# Shaping a nanobody against GlcNAc-PI de-N-acetylase

The target is GlcNAc-PI de-N-acetylase from Hyphomicrobiales, possibly a single domain of it.

Target sequence: MLQPGDFHHCVIIMAHPDDEILWASSILAAAKKVVLCYGDTADAAVSRGRAALLRDFPLTSVMGLNIRESRSFLTTNWDRPIETAYGIQCGLDRDGYARNFELVAAAIAEHVGEGDLVVTHNPWGEYGHEEHVQVYRAVSALRKERDFRLVVTGYAGDRVLSFMEMNMPRLGHSITLPTDKSLALSLKQHYQKHDSWTWDDGYVWPDQELFYEVTAVDAPLRPVRGPMASLPMNMLLIDGHLPIWHRVLRRSKRTLLVALDRVIGSLRGKR

Its site combines a helical surface (Asp95, Arg99, Glu102, Leu103, Ala106, Ala107) with a strand (Gly64, Leu65) and the adjoining loop (Asn66, Ile67).

Starting nanobody: QVQLQESGGGLVQAGGSLRLSCAASGNIFSTNPNGWYRQAPGKEREFVAAILPTGRTLYADSVKGRFTISRDNAKNTVYLQMNSLKPEDTAVYYCASIYYGYWGQGTQVTVSS

Modelled complex:
Amino acid sequence: MLQPGDFHHCVIIMAHPDDEILWASSILAAAKKVVLCYGDTADAAVSRGRAALLRDFPLTSVMGLNIRESRSFLTTNWDRPIETAYGIQCGLDRDGYARNFELVAAAIAEHVGEGDLVVTHNPWGEYGHEEHVQVYRAVSALRKERDFRLVVTGYAGDRVLSFMEMNMPRLGHSITLPTDKSLALSLKQHYQKHDSWTWDDGYVWPDQELFYEVTAVDAPLRPVRGPMASLPMNMLLIDGHLPIWHRVLRRSKRTLLVALDRVIGSLRGKR
Amino acid sequence: QVQLQESGGGLVQAGGSLRLSCAASGNIFSTNPNGWYRQAPGKEREFVAAILPTGRTLYADSVKGRFTISRDNAKNTVYLQMNSLKPEDTAVYYCASIYYGYWGQGTQVTVSS
């Protein structure tokens, strides 16, 4: 059963620069290593900013890789999710998405040791981010070769709640830790200094963060019937109270481009 | 600041072969995957092949079985052997250091029918 002390010297593996402070602020200072996989984006200014902020990051445990984001974001049918060996079946850029899995998996293998506690994205991608699911899949696949504890974030957006419930047979007990809001805000300012903060500027961190240990990686997904059971989570209200263009712009400039690509891909895929 | 320099491009008839080389100014290939990408006029840059630090290789479906990527760590050089070349392989070929985000200037490969 997870205890707060188990996170001392943990390894954190996240998809994008900003994910470490958005979803893992409570454990960030205790980590011995933080790997951020997708440093390169379609927006060259953001990519340059990410490179600069990572060279001068205030925590020496944090490193970045310059893997180029795929165009997979917002292209998955989260009502009928299909798991793949490389993440989740997405609607756009499937070859690039699958290829990125190999690059992420190789990098993860260099940074995870026997007996580590590894914290990463959840299998439903927090708010349904295909690259979050891919990073989770790469870490979980390494467990076939190494013995380490796998812990996932407990954040969930409304469109992935059923997929979270389908995953519950794989999860053990949850733990709640106080967020480190002062660290998160200080690091957000570091991102802003380098013109690379692409998340909602008005985002408010919760007082507590929830994590689940993954205890049965290979358990089959549970069919969801009827209303969702009461599950411990950090609920994300990304789509709740704002116009869709506001939510798209708040995520990233690349997120807007991917949203437009998804609409085009959905129309083509209906044939 | 690592620099990548491609060489070995040129004009070749369909069915022929070329070997591309990518030399790095620093020792990065043993700790970082290196890849080859290509871009034809009017098209997006596309993945061709990569070699991981472990020696594992990845190929695009369009080149699998015809192209072979290899690495010489002592020379800090990555090679792309291109066999059975087709006119649709015509492109500028770029070497990349994937984790570090370094790119070469490109070398032209032209396959005549």

All structures and binding outcomes here are computed, not measured. Numbering is sequential along each chain, without an antibody scheme. Each round mutates the best binder so far, called the reference.

## CDR2 and CDR3 at the helix and strand

Round 1. Which way does predicted affinity move with Arg56Ala + Leu58Asp + Tyr99Leu?

Result: Sharply downward, with no reliable pose. In the reference, binder Arg56 forms a salt bridge with target Glu102, and binder Leu58 rests against that glutamate. Binder Tyr99 lies against target Leu65, Ile67 and Ala107 and hydrogen-bonds to the backbones of Leu103 and Ala107. The mutations remove a positive charge, put an acid beside an acid and delete the tyrosine ring; any could be responsible.

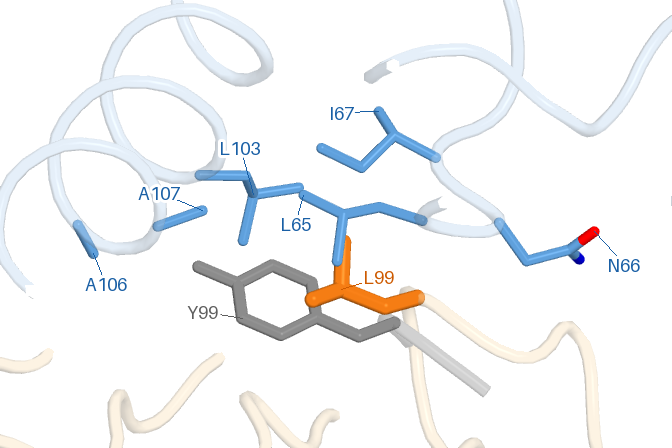
Tyr99Leu beside target Leu65, Ile67, Leu103 and Ala107, with the old side chain gray, the new one orange and target residues blue. Only one of the repeated predictions is pictured each time, with dashes for its possible hydrogen bonds; a bond that most other predictions lack is treated as absent in the text.

Round 2. With Ile98Phe, would the binder be expected to hold on more firmly?

Result: No, far less firmly. Binder Ile98 in CDR3 sits against target Leu103, whereas the variant cannot be placed with confidence. Both side chains are hydrophobic, so the larger, rigid ring probably fits poorly.

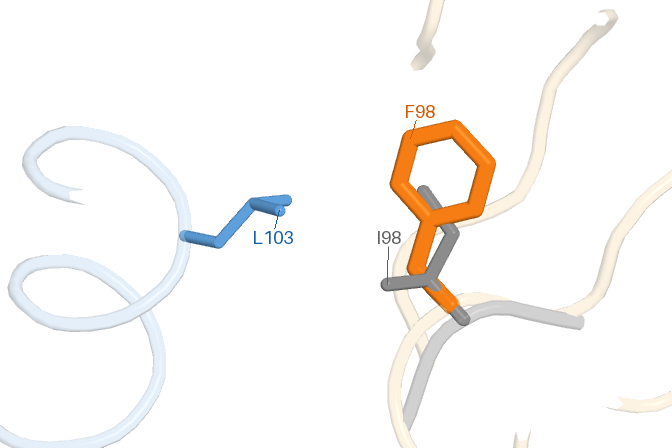
Ile98Phe beside target Leu103.

Round 3. True or false: Leu52Met + Arg56Gly is predicted to favor binding.

Result: False; it strongly disfavors modelled binding, and no clear pose emerges. Binder Leu52 only grazes target Glu102, Leu103 and Ala106. Glycine at 56 removes the salt bridge and may loosen CDR2, though the methionine could also contribute.

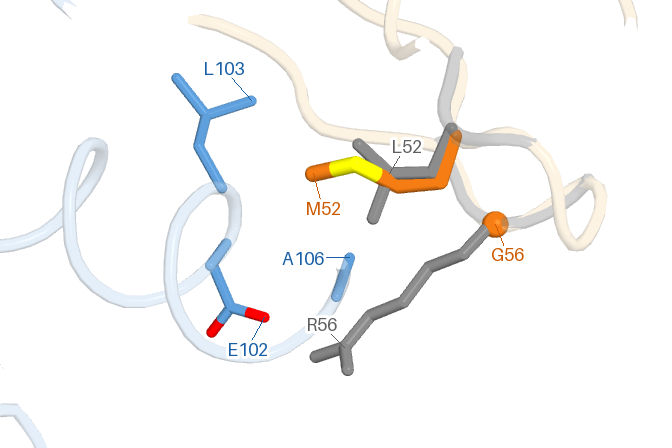
Leu52Met + Arg56Gly beside target Glu102, Leu103 and Ala106.

Round 4. If built, would Arg56Phe + Tyr100Thr beat the reference at binding?

Result: Probably not; it is predicted to fall far short, without a dependable pose. Phenylalanine cannot replace arginine's charge pairing with target Glu102. Binder Tyr100 only brushes target Asn66 but might support CDR3, so the cause remains unresolved.

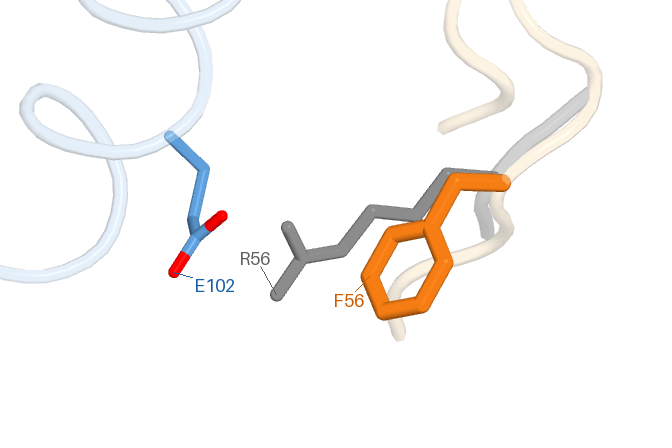
Arg56Phe beside target Glu102.

Round 5. Where does computed affinity go with Leu58Arg + Tyr100Phe?

Result: Steeply downward, leaving the pose uncertain. Arginine might seem a good partner for target Glu102, but it replaces leucine's nonpolar contact and adds a positive charge near binder Arg56. Binder position 100, at the edge of target Asn66, also loses its hydroxyl. Either change may matter.

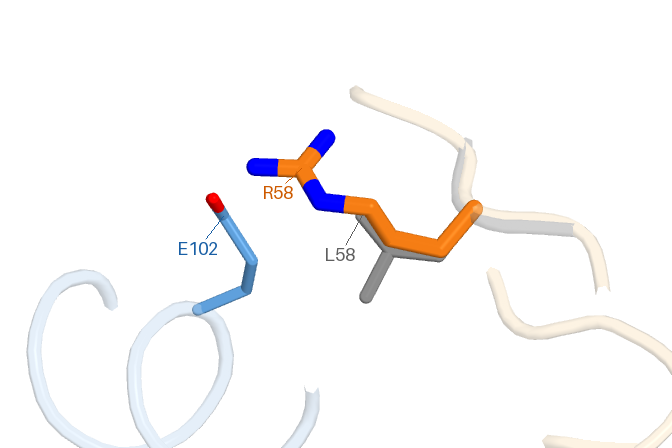
Leu58Arg beside target Glu102.

Round 6. Would Phe29Leu + Arg56Lys + Thr57Ile give a firmer predicted hold?

Result: Yes, and this variant becomes the reference. Binder Lys56 keeps the salt bridge and now also packs against target Glu102, which may explain the gain. Binder positions 29 and 57 make no steady target contact before or after, but indirect effects cannot be excluded.

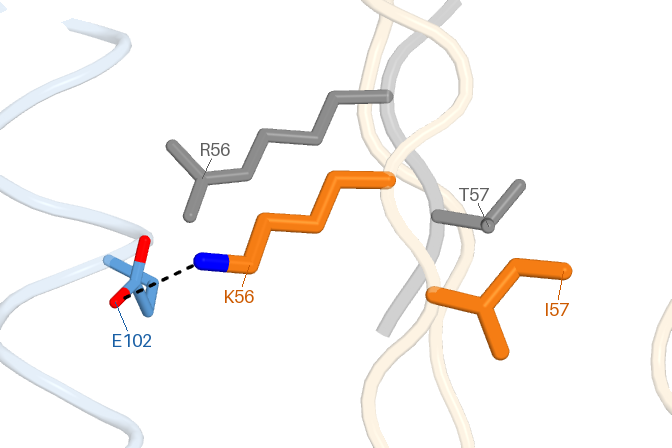
Arg56Lys + Thr57Ile with target Glu102.

Round 7. True or false: Ile57Thr + Gly101Asp would favor modelled binding.

Result: False; the prediction is much worse, with no trustworthy pose. Binder Ile57 has no steady contact, and the starting design tolerates threonine there. Suspicion therefore leans toward replacing binder Gly101, which skims target Asn66: aspartate adds charge and restricts the backbone.

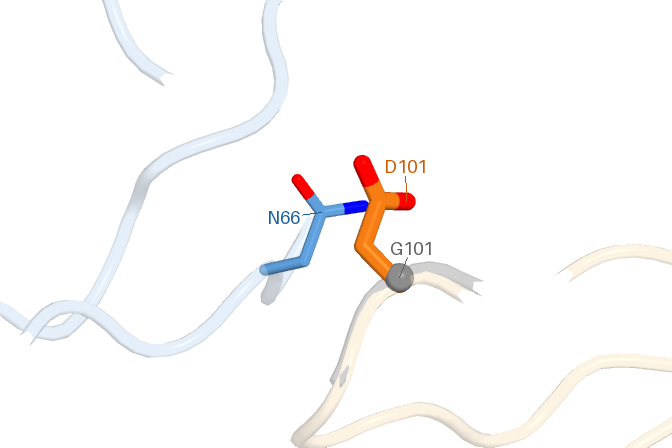
Gly101Asp beside target Asn66.

Round 8. Would a Leu52Asn + Leu58Asn variant outperform the reference?

Result: Probably not; computed binding is far weaker, and placement becomes unreliable. Both binder leucines contact target Glu102, and Leu58 also meets target Arg99. These charged target residues have hydrocarbon stems, which polar asparagines probably cover less well.

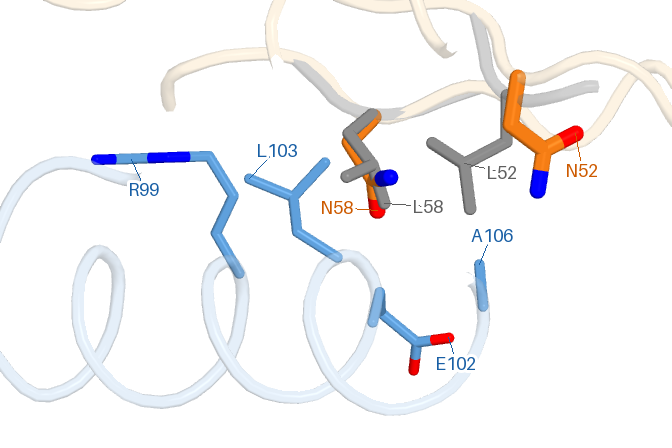
Leu52Asn + Leu58Asn beside target Arg99, Glu102, Leu103 and Ala106.

Round 9. In which direction does Tyr99Asn move predicted affinity?

Result: Far downward; this mutation alone leaves no convincing pose. Asparagine could in principle retain tyrosine's backbone-to-backbone hydrogen bond with target Asn66. However, it is probably too short to cover target Leu65 and Ile67 while reaching the helix backbone at Leu103 and Ala107.

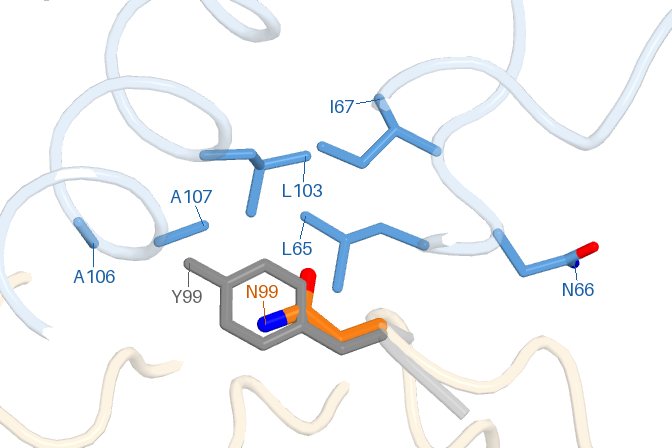
Tyr99Asn beside target Leu65, Asn66, Ile67, Leu103 and Ala107.

## The three CDRs around target Leu103

Round 10. Would the binder be expected to grip more firmly with Pro33Ser?

Result: Yes, and the mutation is carried forward. Binder Pro33 in CDR1 presses on target Leu103, whereas serine hardly reaches it. Meanwhile, binder Leu52 gains packing against target Ala106. Removing the rigid proline may let neighboring loops settle better on the helix.

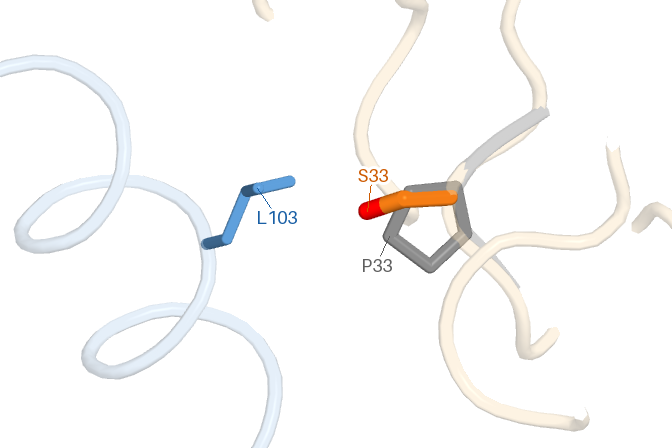
Pro33Ser beside target Leu103.

Round 11. True or false: Leu52Glu + Lys56Arg + Tyr99Gln improves predicted binding.

Result: False; it falls greatly, with no well-defined pose. Glutamate brings negative charge to where binder Leu52 meets target Glu102, Leu103 and Ala106. Glutamine removes the ring spanning strand and helix. Arginine at 56 pairs with target Glu102 in the starting design, making it the least likely culprit.

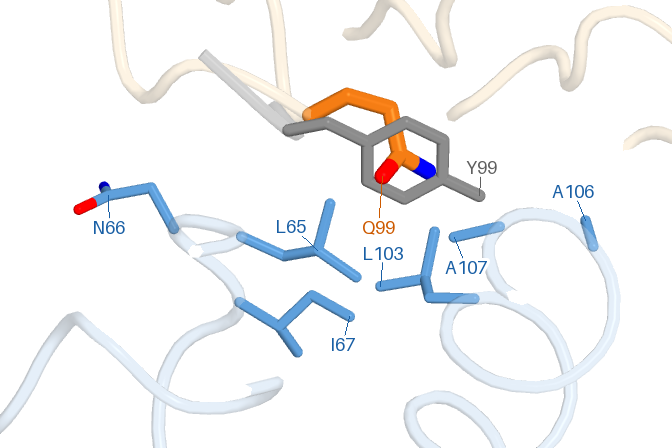
Tyr99Gln beside target Leu65, Ile67, Leu103 and Ala107.

Round 12. Assuming Leu52Tyr + Tyr99Val were built, would it bind better than the reference?

Result: Probably not; it is modelled as much worse and finds no secure position. Tyrosine at 52 may crowd the target helix where leucine fits. Valine at 99 lacks both the reach and the hydroxyl of the tyrosine it replaces.

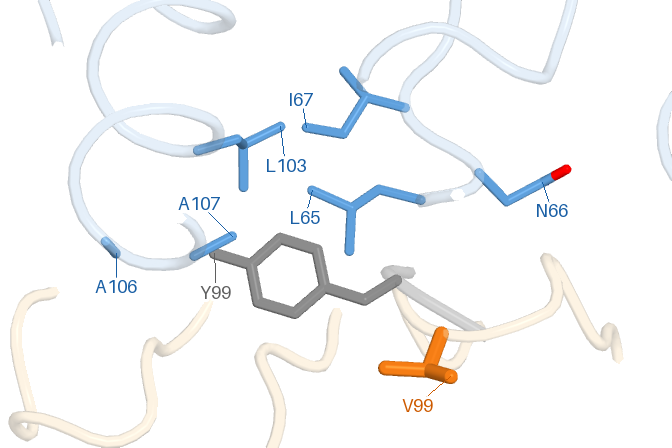
Tyr99Val beside target Leu65, Ile67, Leu103 and Ala107.

Round 13. How does computed affinity shift with Asn32Ser + Leu58Met?

Result: Upward, and both mutations join the reference. Binder Met58 keeps leucine's contacts with target Arg99 and Glu102 and also reaches Leu103. Its longer, flexible, nonpolar chain plausibly helps. Binder position 32 has no steady contact either way, though its contribution is not tested separately.

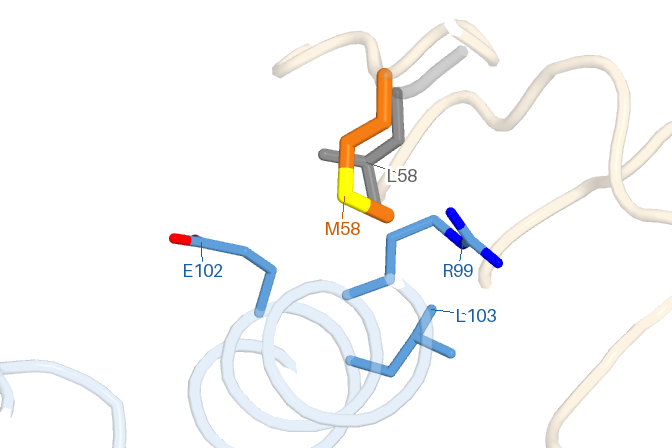
Leu58Met beside target Arg99, Glu102 and Leu103.

Round 14. Would Lys56Thr + Met58Leu + Gly101Asp tighten the predicted hold?

Result: No, it loosens greatly, and no reliable pose remains. Threonine cannot form the salt bridge to target Glu102, leucine probably gives up the reach to target Leu103, and aspartate again replaces the glycine near target Asn66. Their individual costs are unknown.

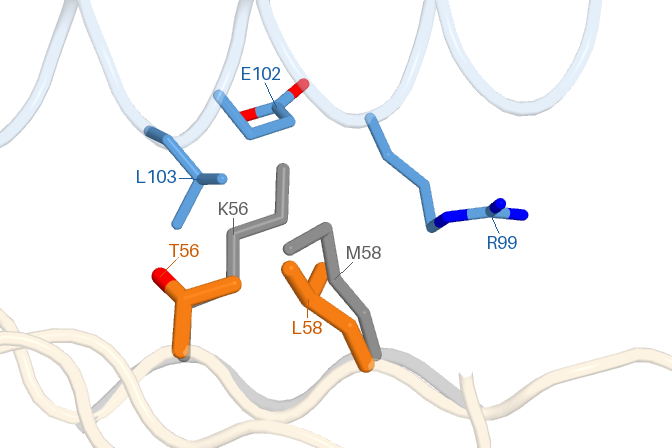
Lys56Thr + Met58Leu beside target Arg99, Glu102 and Leu103.

## The whole interface

The best design comes from round 13 and carries Phe29Leu + Asn32Ser + Pro33Ser + Arg56Lys + Thr57Ile + Leu58Met. It is predicted to bind far better than the start, with a confidently modelled interface.

Final sequence: QVQLQESGGGLVQAGGSLRLSCAASGNILSTSSNGWYRQAPGKEREFVAAILPTGKIMYADSVKGRFTISRDNAKNTVYLQMNSLKPEDTAVYYCASIYYGYWGQGTQVTVSS

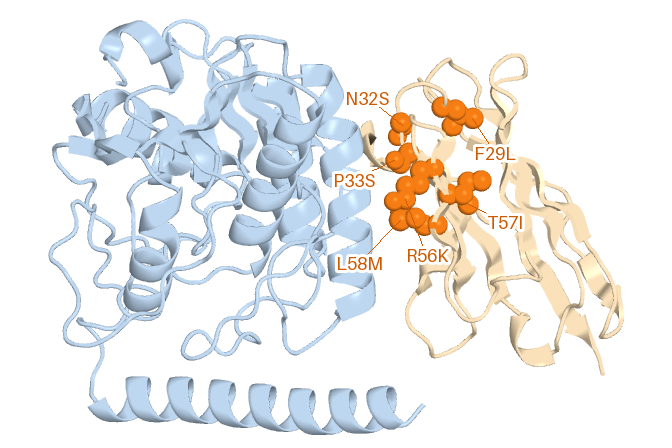
The final complex, with the target pale blue, the binder pale orange and side chains that differ from the start as orange spheres.

In the binder's CDR3, the predictions favor tyrosine at 99 to span the target's strand and helix, and isoleucine at 98 against target Leu103. In CDR2, they favor a positive residue at 56, lysine in the best design, paired with target Glu102. Nonpolar binder Leu52 and Met58 cover the helix alongside it, while framework Phe47 rests on target Arg99. At binder position 33, serine is preferred to proline.

The predictions argue against shrinking binder Tyr99 or putting phenylalanine at 98. On evidence from combined mutations only, they also discourage removing the charge at 56, placing polar or charged residues at 52 or 58, and putting aspartate at 101.